Target, an RsaL-like HTH domain-containing protein from Pseudomonas (possibly one domain of it): MKLLNTSTVREVARQAISLRLDQKQSQTEFWSRFGISQACASRIECTSQVPAPVYILLRLYLSGRLQESDLAQRPQ
Starting binder, a nanobody, numbered sequentially along the chain: QVQLVESGGGLAQAGGSLRLSCAASGRTSSSYPMAWFRQPPGKEREFVAAGLGAGFFTYYADSVKGRFTISRDNAKNTVYLQMNSLKPEDTAVYYCAAVRVGRSISAGNVDYWGQGTQVTVSS

Backbone model:
Amino acid sequence: MKLLNTSTVREVARQAISLRLDQKQSQTEFWSRFGISQACASRIECTSQVPAPVYILLRLYLSGRLQESDLAQRPQ
Amino acid sequence: QVQLVESGGGLAQAGGSLRLSCAASGRTSSSYPMAWFRQPPGKEREFVAAGLGAGFFTYYADSVKGRFTISRDNAKNTVYLQMNSLKPEDTAVYYCAAVRVGRSISAGNVDYWGQGTQVTVSS
């Protein structure tokens, strides 16, 4: 999976982290919406390197092009 | 609480330009998508443009794409709408809107509306 690390991608990652903290969510709670593991979430937050599919979803989510129900839900 | 105040509306001729501003007070997060809607005479409010934070990611209604540009100055908590190549069909009251992240941008999901600024484009 291709990882992205441009200035724009780093800003998106920073805004996602800020949003997660504002919502008082763990890395698992927040990032599982995008279908990624906690290990991948921790790597994104430490490095600002974002897999391309996750970046696309983040862009759409943060810009109001998606709503919560469009994202992955955890199995029961 | 967030208050939104639009300015910069007025009269323009077809082909002209205007720049709208929306100053936000009480807002503390750059993760809130900001949007512009407009209400033409006798019509419902319709989406115009939206932007994330410093305007890095923008989305436009097809009717304004290529003519309007949304931007943001986070230091001033201000969102702008640059309107070029204006048409009489752009005549409307323009509203600034703030939408909580996690909801799609539509009039029914707006958390805060500004008071609106009139834009009139003569032929």

Every structure and outcome below was computed by a structure prediction model, and none has been tested in an experiment.

## Round 1: V101I and I105L

Both mutations sat in CDR3, and both swapped one greasy side chain for another of similar size. The starting nanobody had no reliable predicted placement on the target, so there were no contacts to assign to Val101 or Ile105. Relative to the running best, here the starting design, the predicted affinity of the double mutant was lowered. The new version had no dependable placement either, so the contacts cannot explain the drop. Neither mutation was kept.

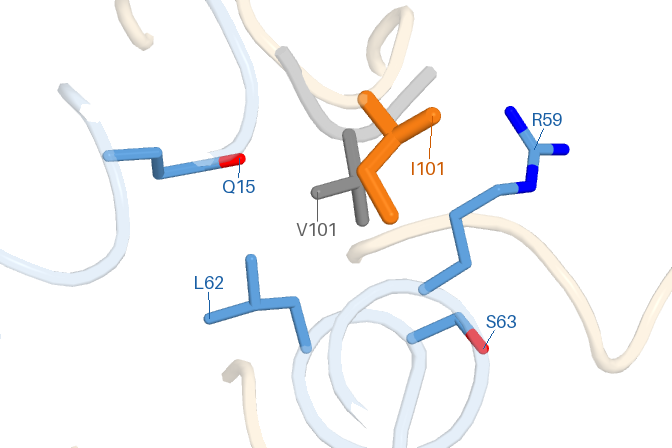
Close-up of V101I, with the old binder laid onto the new pose: old side chain gray, new one orange, and target residues Gln15, Arg59, Leu62 and Ser63 blue. Throughout, dashed lines are the polar contacts of just the one model drawn; the description keeps to bonds found in a majority of the models.

## Round 2: P33Y, G55L and V101I

This round put a tyrosine in CDR1, a leucine in CDR2 and an isoleucine in CDR3. The starting design still offered no trustworthy contacts for the residues being replaced. With all three mutations, the binder was predicted to hold the target more firmly, and the triple mutant became the running best.

It also had a pose that could be read. The side chain of Tyr33 hydrogen-bonded to the target's backbone at Tyr61 and Gly64. Leu55 packed against the target's Thr8, Val12 and Arg59, and Ile101 against its Leu19, Tyr61 and Leu62. A likely reason is that larger side chains gave the loops more to hold with, though the round does not show which of the three mattered most.

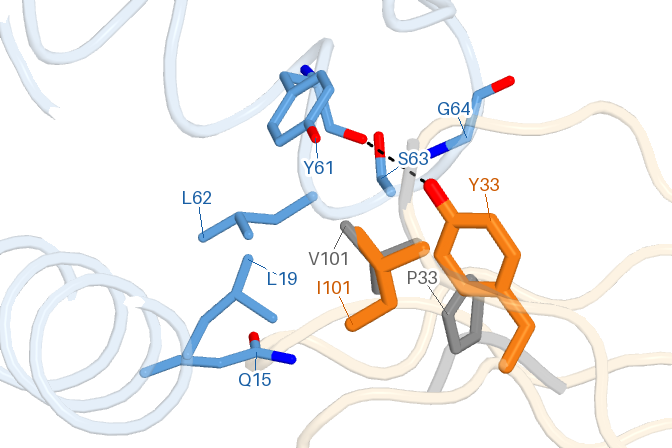
Close-up of V101I and P33Y with target residues Gln15, Leu19, Tyr61, Leu62, Ser63 and Gly64.

## Round 3: T28Y, S30D and G102S

Two mutations fell in CDR1 and one in CDR3. Thr28 had packed against the target's Asp22, while Ser30 had only light contact with Gln15, Ser18 and Leu19. Gly102 had paired with the target's Glu68, backbone to backbone. The interface of the triple mutant was predicted to be likely worse than that of the running best, which stayed in place.

No contacts could be read for the new residues. One plausible cause is charge: S30D brought an acid into the neighborhood of the target's own acidic Asp22.

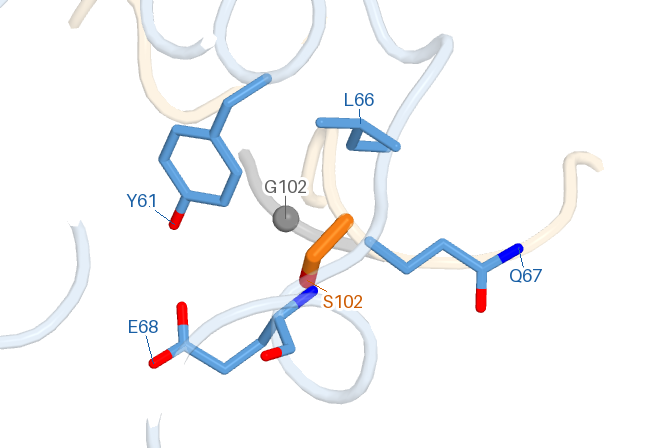
Close-up of G102S, laid onto the earlier design's pose, with target residues Tyr61, Leu66, Gln67 and Glu68.

## Round 4: S31H and G102R

Ser31, in CDR1, had packed against the target's Asp22 and hydrogen-bonded to it. Gly102 still held its backbone pairing with Glu68. For S31H with G102R, the predicted effect was unfavorable for binding, and neither mutation was carried forward.

The model gave no firm placement for the pair. Arginine is long and bulky where glycine has no side chain at all, so it may have crowded the backbone pairing, but the loss cannot be pinned on one mutation.

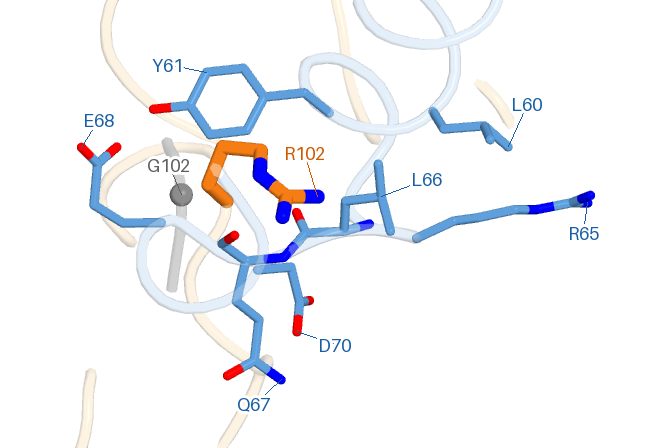
Close-up of G102R, laid onto the earlier design's pose, with target residues Leu60, Tyr61, Arg65, Leu66, Gln67, Glu68 and Asp70.

## Round 5: G53N and G102I

Both mutations replaced glycines that met the target through their backbones: Gly53 in CDR2 paired with Leu62, and Gly102 in CDR3 with Glu68. Together, G53N and G102I were predicted to make the binder bind the target much worse, and the running best was unchanged.

The contacts of the new residues could not be resolved. Adding a side chain at either glycine may have left too little room for the backbones to meet.

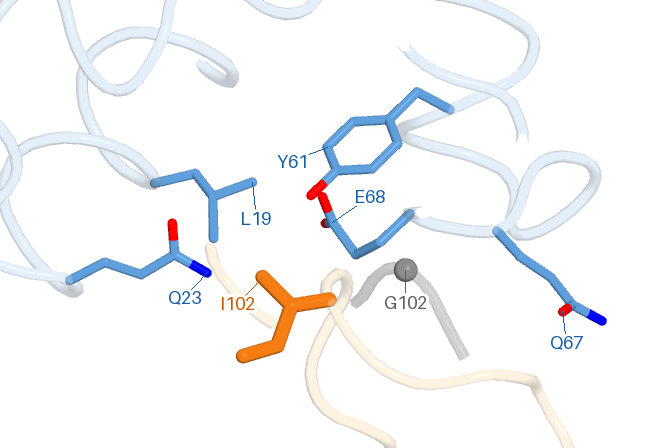
Close-up of G102I with target residues Leu19, Gln23, Tyr61, Gln67 and Glu68.

## Round 6: Y33Q and L55I

Consider two positions filled in round 2. Tyr33 was hydrogen-bonding to the target's backbone at Tyr61 and Gly64, and Leu55 was packed on Thr8, Val12 and Arg59. Relative to the running best, the predicted affinity with Y33Q and L55I was greatly lowered, and both mutations were dropped.

No clear pose came with them. Glutamine lacks tyrosine's pairing of an aromatic ring with a hydroxyl, which may have mattered here. L55I was a much milder change, but the round does not separate the two.

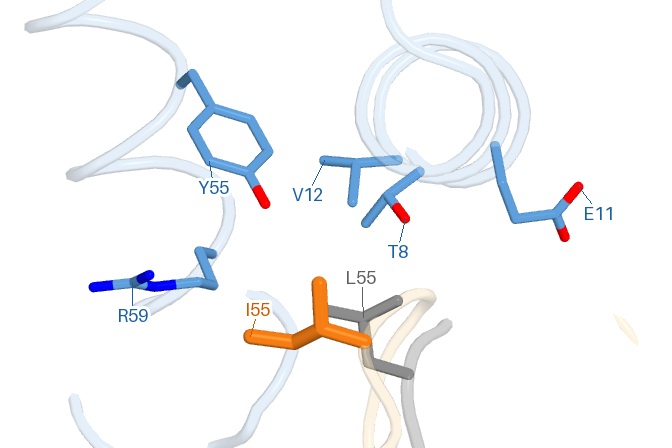
Close-up of L55I with target residues Thr8, Glu11, Val12, Tyr55 and Arg59.

## Round 7: L52R and I101R

Here two greasy residues both became arginine. Leu52, in CDR2, had packed on the target's Ser63, and Ile101, in CDR3, on Leu19, Tyr61 and Leu62. With both arginines in place, the binder was predicted to hold the target far less firmly. The running best kept its leucine and isoleucine.

The model no longer placed the binder with any confidence. Charged side chains are probably poor substitutes for greasy ones in this part of the interface, above all beside Leu19 and Leu62.

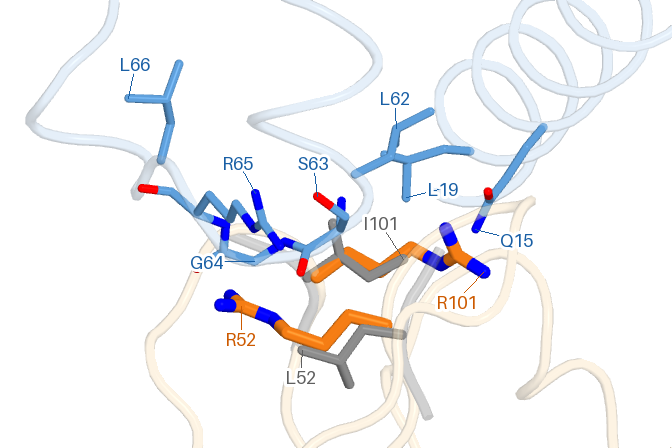
Close-up of L52R and I101R, laid onto the earlier design's pose, with target residues Gln15, Leu19, Leu62, Ser63, Gly64, Arg65 and Leu66.

## Round 8: F57Q and I105L

Phe57, in CDR2, had packed on the target's Arg59 and Ser63. Ile105, in CDR3, had no lasting contact. The interface with F57Q and I105L was predicted to be likely better than that of the running best, and both mutations were carried forward.

Gln57 kept the packing on Ser63 but lost Arg59, and Leu105 was as free of steady contact as Ile105 had been. The contacts therefore do not explain the gain. Glutamine, being polar, may simply sit more comfortably than phenylalanine beside a serine.

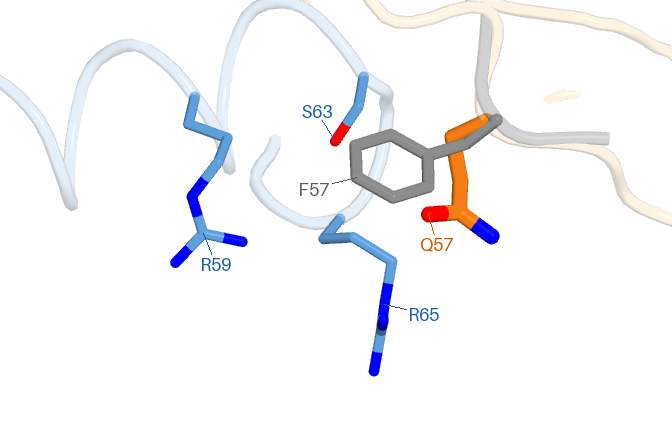
Close-up of F57Q with target residues Arg59, Ser63 and Arg65.

## Round 9: Y33R, I101V and L105I

Two of these mutations returned CDR3 to its starting residues, and the third changed CDR1. Tyr33 was hydrogen-bonded to the target's backbone at Tyr61 and Gly64 and packed on Gly64. Ile101 lay against Leu19 and Tyr61, and Leu105 had no steady partner. The predicted effect of the three together was strongly unfavorable for binding, so the running best stood.

The new residues had no readable contacts. Arginine, like glutamine before it, offers neither ring nor hydroxyl at position 33, a likely contributor that this round cannot isolate.

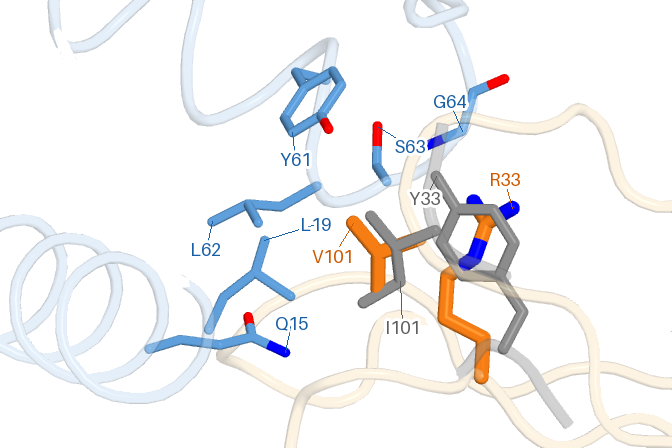
Close-up of I101V and Y33R with target residues Gln15, Leu19, Tyr61, Leu62, Ser63 and Gly64.

## Round 10: S30V and I101G

Ser30 was in light contact with the target's Ser18, Leu19 and Asp22, while Ile101 packed on Leu19 and Tyr61. Together, S30V and I101G were predicted to make the binder bind the target much worse, and neither was kept.

The pose could not be trusted. Glycine has no side chain to lay against Leu19 and Tyr61, so lost greasy packing is a reasonable guess, with the share due to S30V unknown.

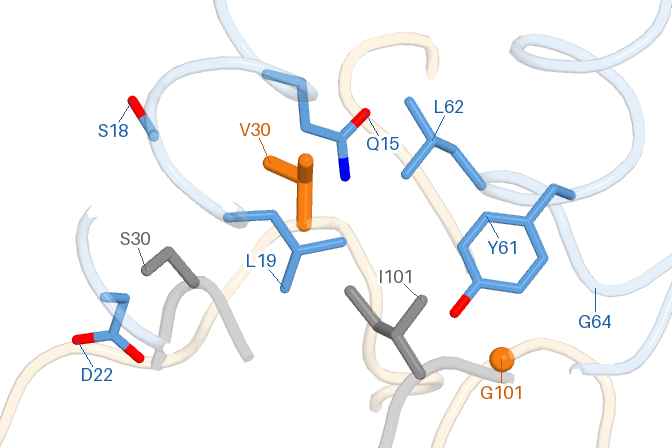
Close-up of S30V and I101G, laid onto the earlier design's pose, with target residues Gln15, Ser18, Leu19, Asp22, Tyr61, Leu62 and Gly64.

## Round 11: Y33F, R100M and G102Y

Consider a triple mutant in which Y33F removed only a hydroxyl. Tyr33 used its side chain to hydrogen-bond with the target's backbone at Tyr61 and Gly64, and also packed on Gly64. Arg100 grazed Gln23, and Gly102 paired with Glu68 through its backbone. Relative to the running best, the predicted affinity was greatly lowered, and all three mutations were set aside.

No new contacts could be assigned. Phenylalanine cannot make tyrosine's side-chain hydrogen bonds, which may be part of the cost, but G102Y also put a large ring where glycine had been.

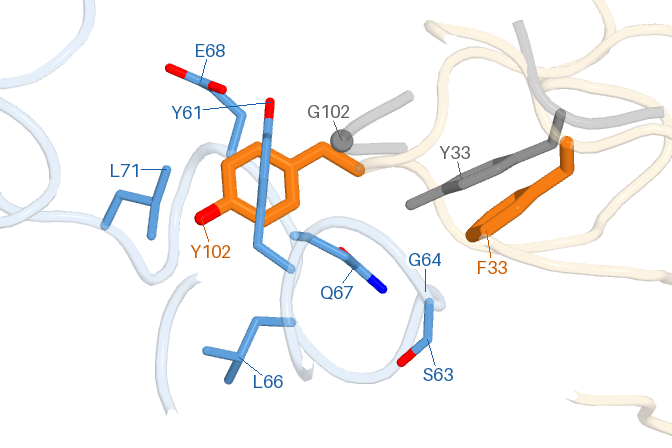
Close-up of G102Y and Y33F, laid onto the earlier design's pose, with target residues Tyr61, Ser63, Gly64, Leu66, Gln67, Glu68 and Leu71.

## Round 12: Y59A, I101V and G102A

The binder's Tyr59, in CDR2, hydrogen-bonded through its side chain to the target's backbone at Ser63 and packed on Arg65. Ile101 still covered Leu19 and Tyr61, and Gly102 still paired with Glu68. With these three mutations, the binder was predicted to hold the target far less firmly, and the running best was retained.

The new interface was left unresolved. Alanine has neither the ring nor the hydroxyl of tyrosine, so Y59A probably gave up useful contacts, though the other two changes may have contributed.

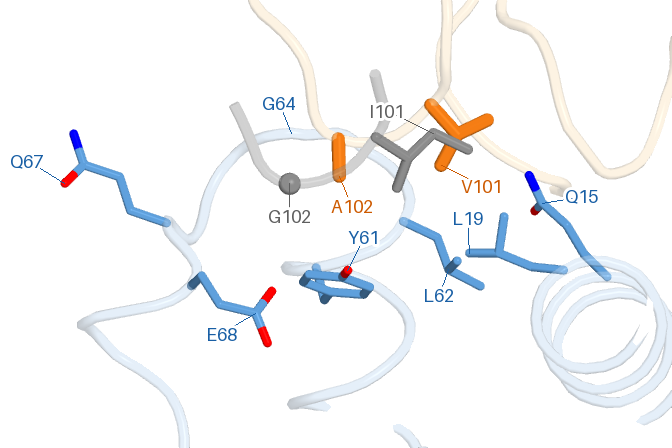
Close-up of I101V and G102A with target residues Gln15, Leu19, Tyr61, Leu62, Gly64, Gln67 and Glu68.

## Round 13: A54Y, Q57F and I101V

Ala54, in CDR2, packed on the target's Glu11 and Gln15, and its backbone hydrogen-bonded to Gln15. Gln57 packed on Ser63, and Ile101 on Leu19 and Tyr61. The interface of the triple mutant was predicted to be likely much worse than that of the running best, and none of the three went forward.

The model settled on no clear arrangement. In that pose Ala54 lay right against the target, so a tyrosine there may have been too large, but nothing in the round separates it from the other two.

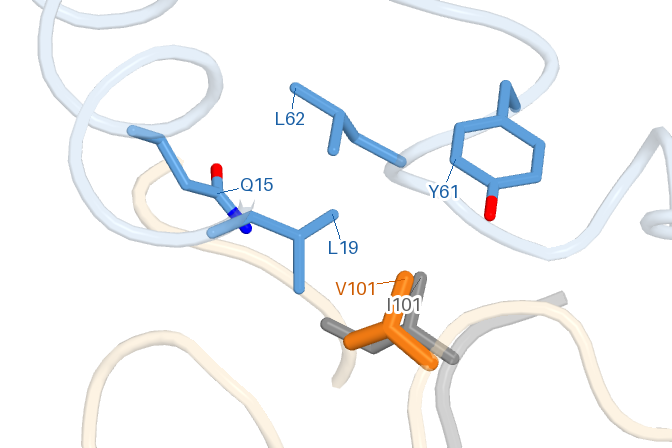
Close-up of I101V with target residues Gln15, Leu19, Tyr61 and Leu62.

## Round 14: S30P and L52N

Ser30 made only slight contact with Ser18, Leu19 and Asp22, and Leu52 packed on Ser63. For S30P with L52N, the predicted effect was strongly unfavorable for binding, and the running best did not change.

Again the new contacts were unreadable. Asparagine, like the arginine of round 7, is polar where leucine is greasy, which may suit position 52 poorly. S30P could equally have done the damage.

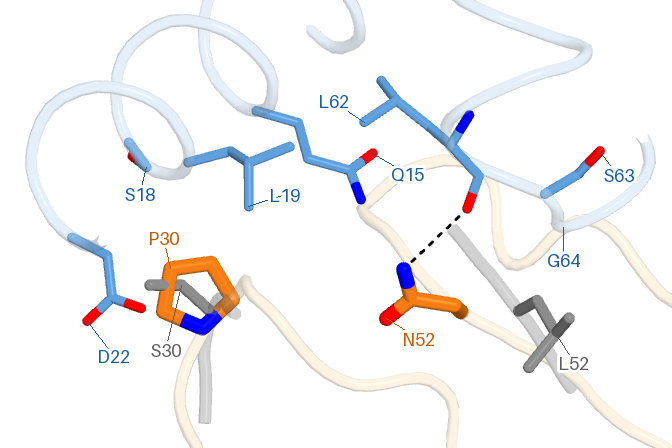
Close-up of S30P and L52N with target residues Gln15, Ser18, Leu19, Asp22, Leu62, Ser63 and Gly64.

## Round 15: L55I and V99Q

L55I came up again, this time alongside a CDR3 mutation. Leu55 packed on the target's Thr8, Val12 and Arg59, while Val99 had no steady contact. Together, L55I and V99Q were predicted to make the binder bind the target better, and both joined the running best.

The binder shifted on the target. Ile55 now packed on Arg14 and Gln15, and Gln99 still touched nothing steadily. Elsewhere, Ser29 gained a hydrogen bond to Asp22, Ser30 packed on Asp22, and Tyr33 hydrogen-bonded to the backbone of Leu62. In exchange, Leu52 lost Ser63, and Ala54 lost its contacts with Glu11 and Gln15. The added polar contacts around Asp22 may have outweighed the losses, but neither mutation can be credited alone.

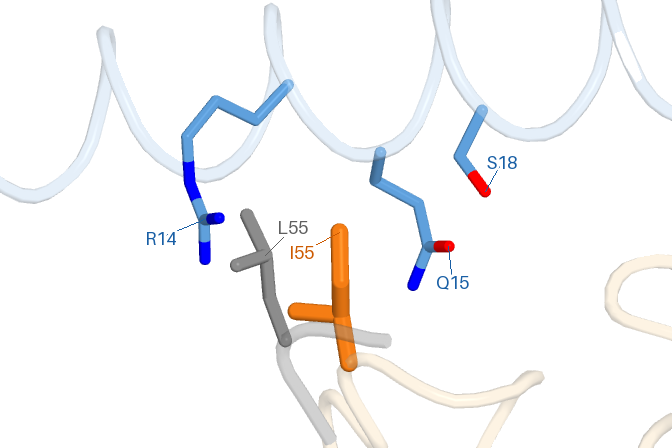
Close-up of L55I, with the old binder laid onto the new pose, and target residues Arg14, Gln15 and Ser18.

## Round 16: Y59R and R103A

Consider the binder's Tyr59 in the shifted pose, where its side chain hydrogen-bonded to the backbone of Leu62 and packed on Leu62 and Ser63. Arg103, in CDR3, only brushed Leu66 and Gln67. Relative to the running best, the predicted affinity with Y59R and R103A was greatly lowered, so both original residues stayed.

The mutant had no reliable pose. As with alanine in round 12, arginine lacks tyrosine's ring and hydroxyl, the likelier source of trouble given how little Arg103 touched.

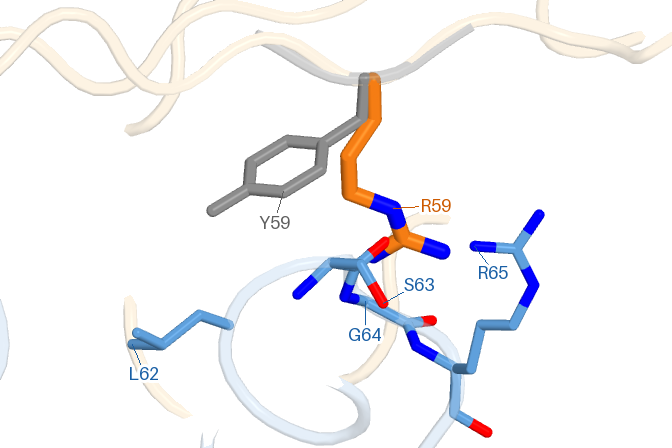
Close-up of Y59R, laid onto the earlier design's pose, with target residues Leu62, Ser63, Gly64 and Arg65.

## Round 17: A54Y, I55L and S104V

By now Ala54 had no steady contact, Ile55 packed on Arg14 and Gln15, and Ser104, in CDR3, lightly touched Gly64, Leu66 and Gln67. With A54Y, I55L and S104V, the binder was predicted to hold the target more firmly, and all three were carried forward.

Leu55 kept Arg14 and Gln15 and added Ser18. Val104 packed on Leu66, a sensible match of greasy with greasy, while Tyr54 made no steady contact. The binder's Lys65 also no longer sat close to the target's like-charged Arg65. How much each change gave is not known.

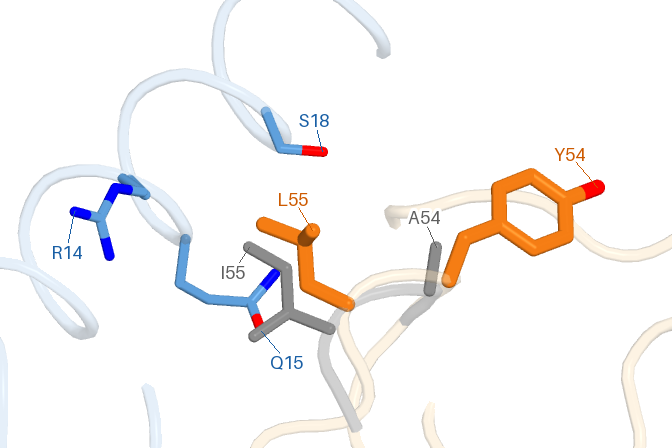
Close-up of I55L and A54Y with target residues Arg14, Gln15 and Ser18.

## The final design

That was the last round, and its design was the best overall. It was predicted to be far better than the starting nanobody, with moderate confidence in its interface. It carries P33Y, A54Y, G55L, F57Q, V99Q, V101I, S104V and I105L.

Final sequence: QVQLVESGGGLAQAGGSLRLSCAASGRTSSSYYMAWFRQPPGKEREFVAAGLGYLFQTYYADSVKGRFTISRDNAKNTVYLQMNSLKPEDTAVYYCAAQRIGRVLSAGNVDYWGQGTQVTVSS

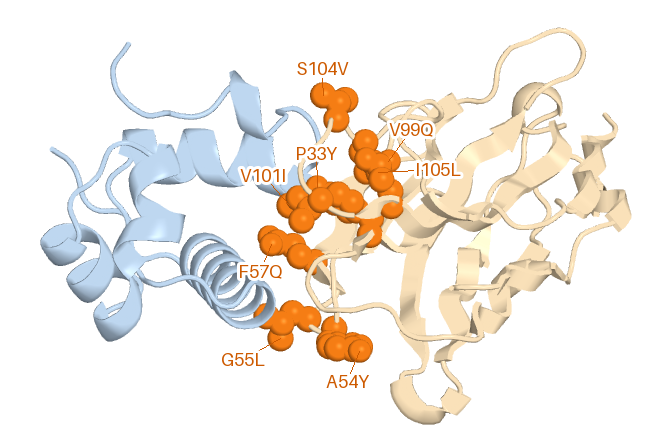
The whole final complex, target pale blue and binder pale orange, with the side chains that differ from the start shown as orange spheres.

## What this target wants from a binder

The predictions favor tyrosine at positions 33 and 59, where the side chains hydrogen-bond to the target's backbone between Tyr61 and Gly64. Glutamine, arginine and phenylalanine at 33, and alanine and arginine at 59, all appeared in designs that fared far worse, always beside other mutations. Ring and hydroxyl together look like the safe choice.

Position 101 favors a greasy side chain that fills the space over Leu19, Tyr61 and Leu62. Isoleucine served there in every improved design, while valine, glycine and arginine came with large losses. V101I also appeared in the losing first round, so it is not enough by itself. Leucine suits position 52, where arginine and asparagine both coincided with large losses. Position 55 accepts leucine or isoleucine, depending on the pose and the neighboring mutations. Valine at 104 adds a greasy contact with Leu66.

Keep Gly102 bare. Serine, arginine, isoleucine, tyrosine and alanine all accompanied losses there, and its backbone pairing with Glu68 persists in the final model. Gly53 deserves similar caution, on the evidence of a single round. Near Asp22, the small polar serines at 29, 30 and 31 look well matched. Aspartate, valine and proline at 30 and histidine at 31 all came with worse predictions.

Some positions depend on context. A54Y was part of a large loss in one pose and part of a gain in another, where it touched nothing steadily. Gln57 and Gln99 arrived with gains that their own contacts do not explain. Since nearly all of this comes from combined mutations, testing them singly would be the most useful next step.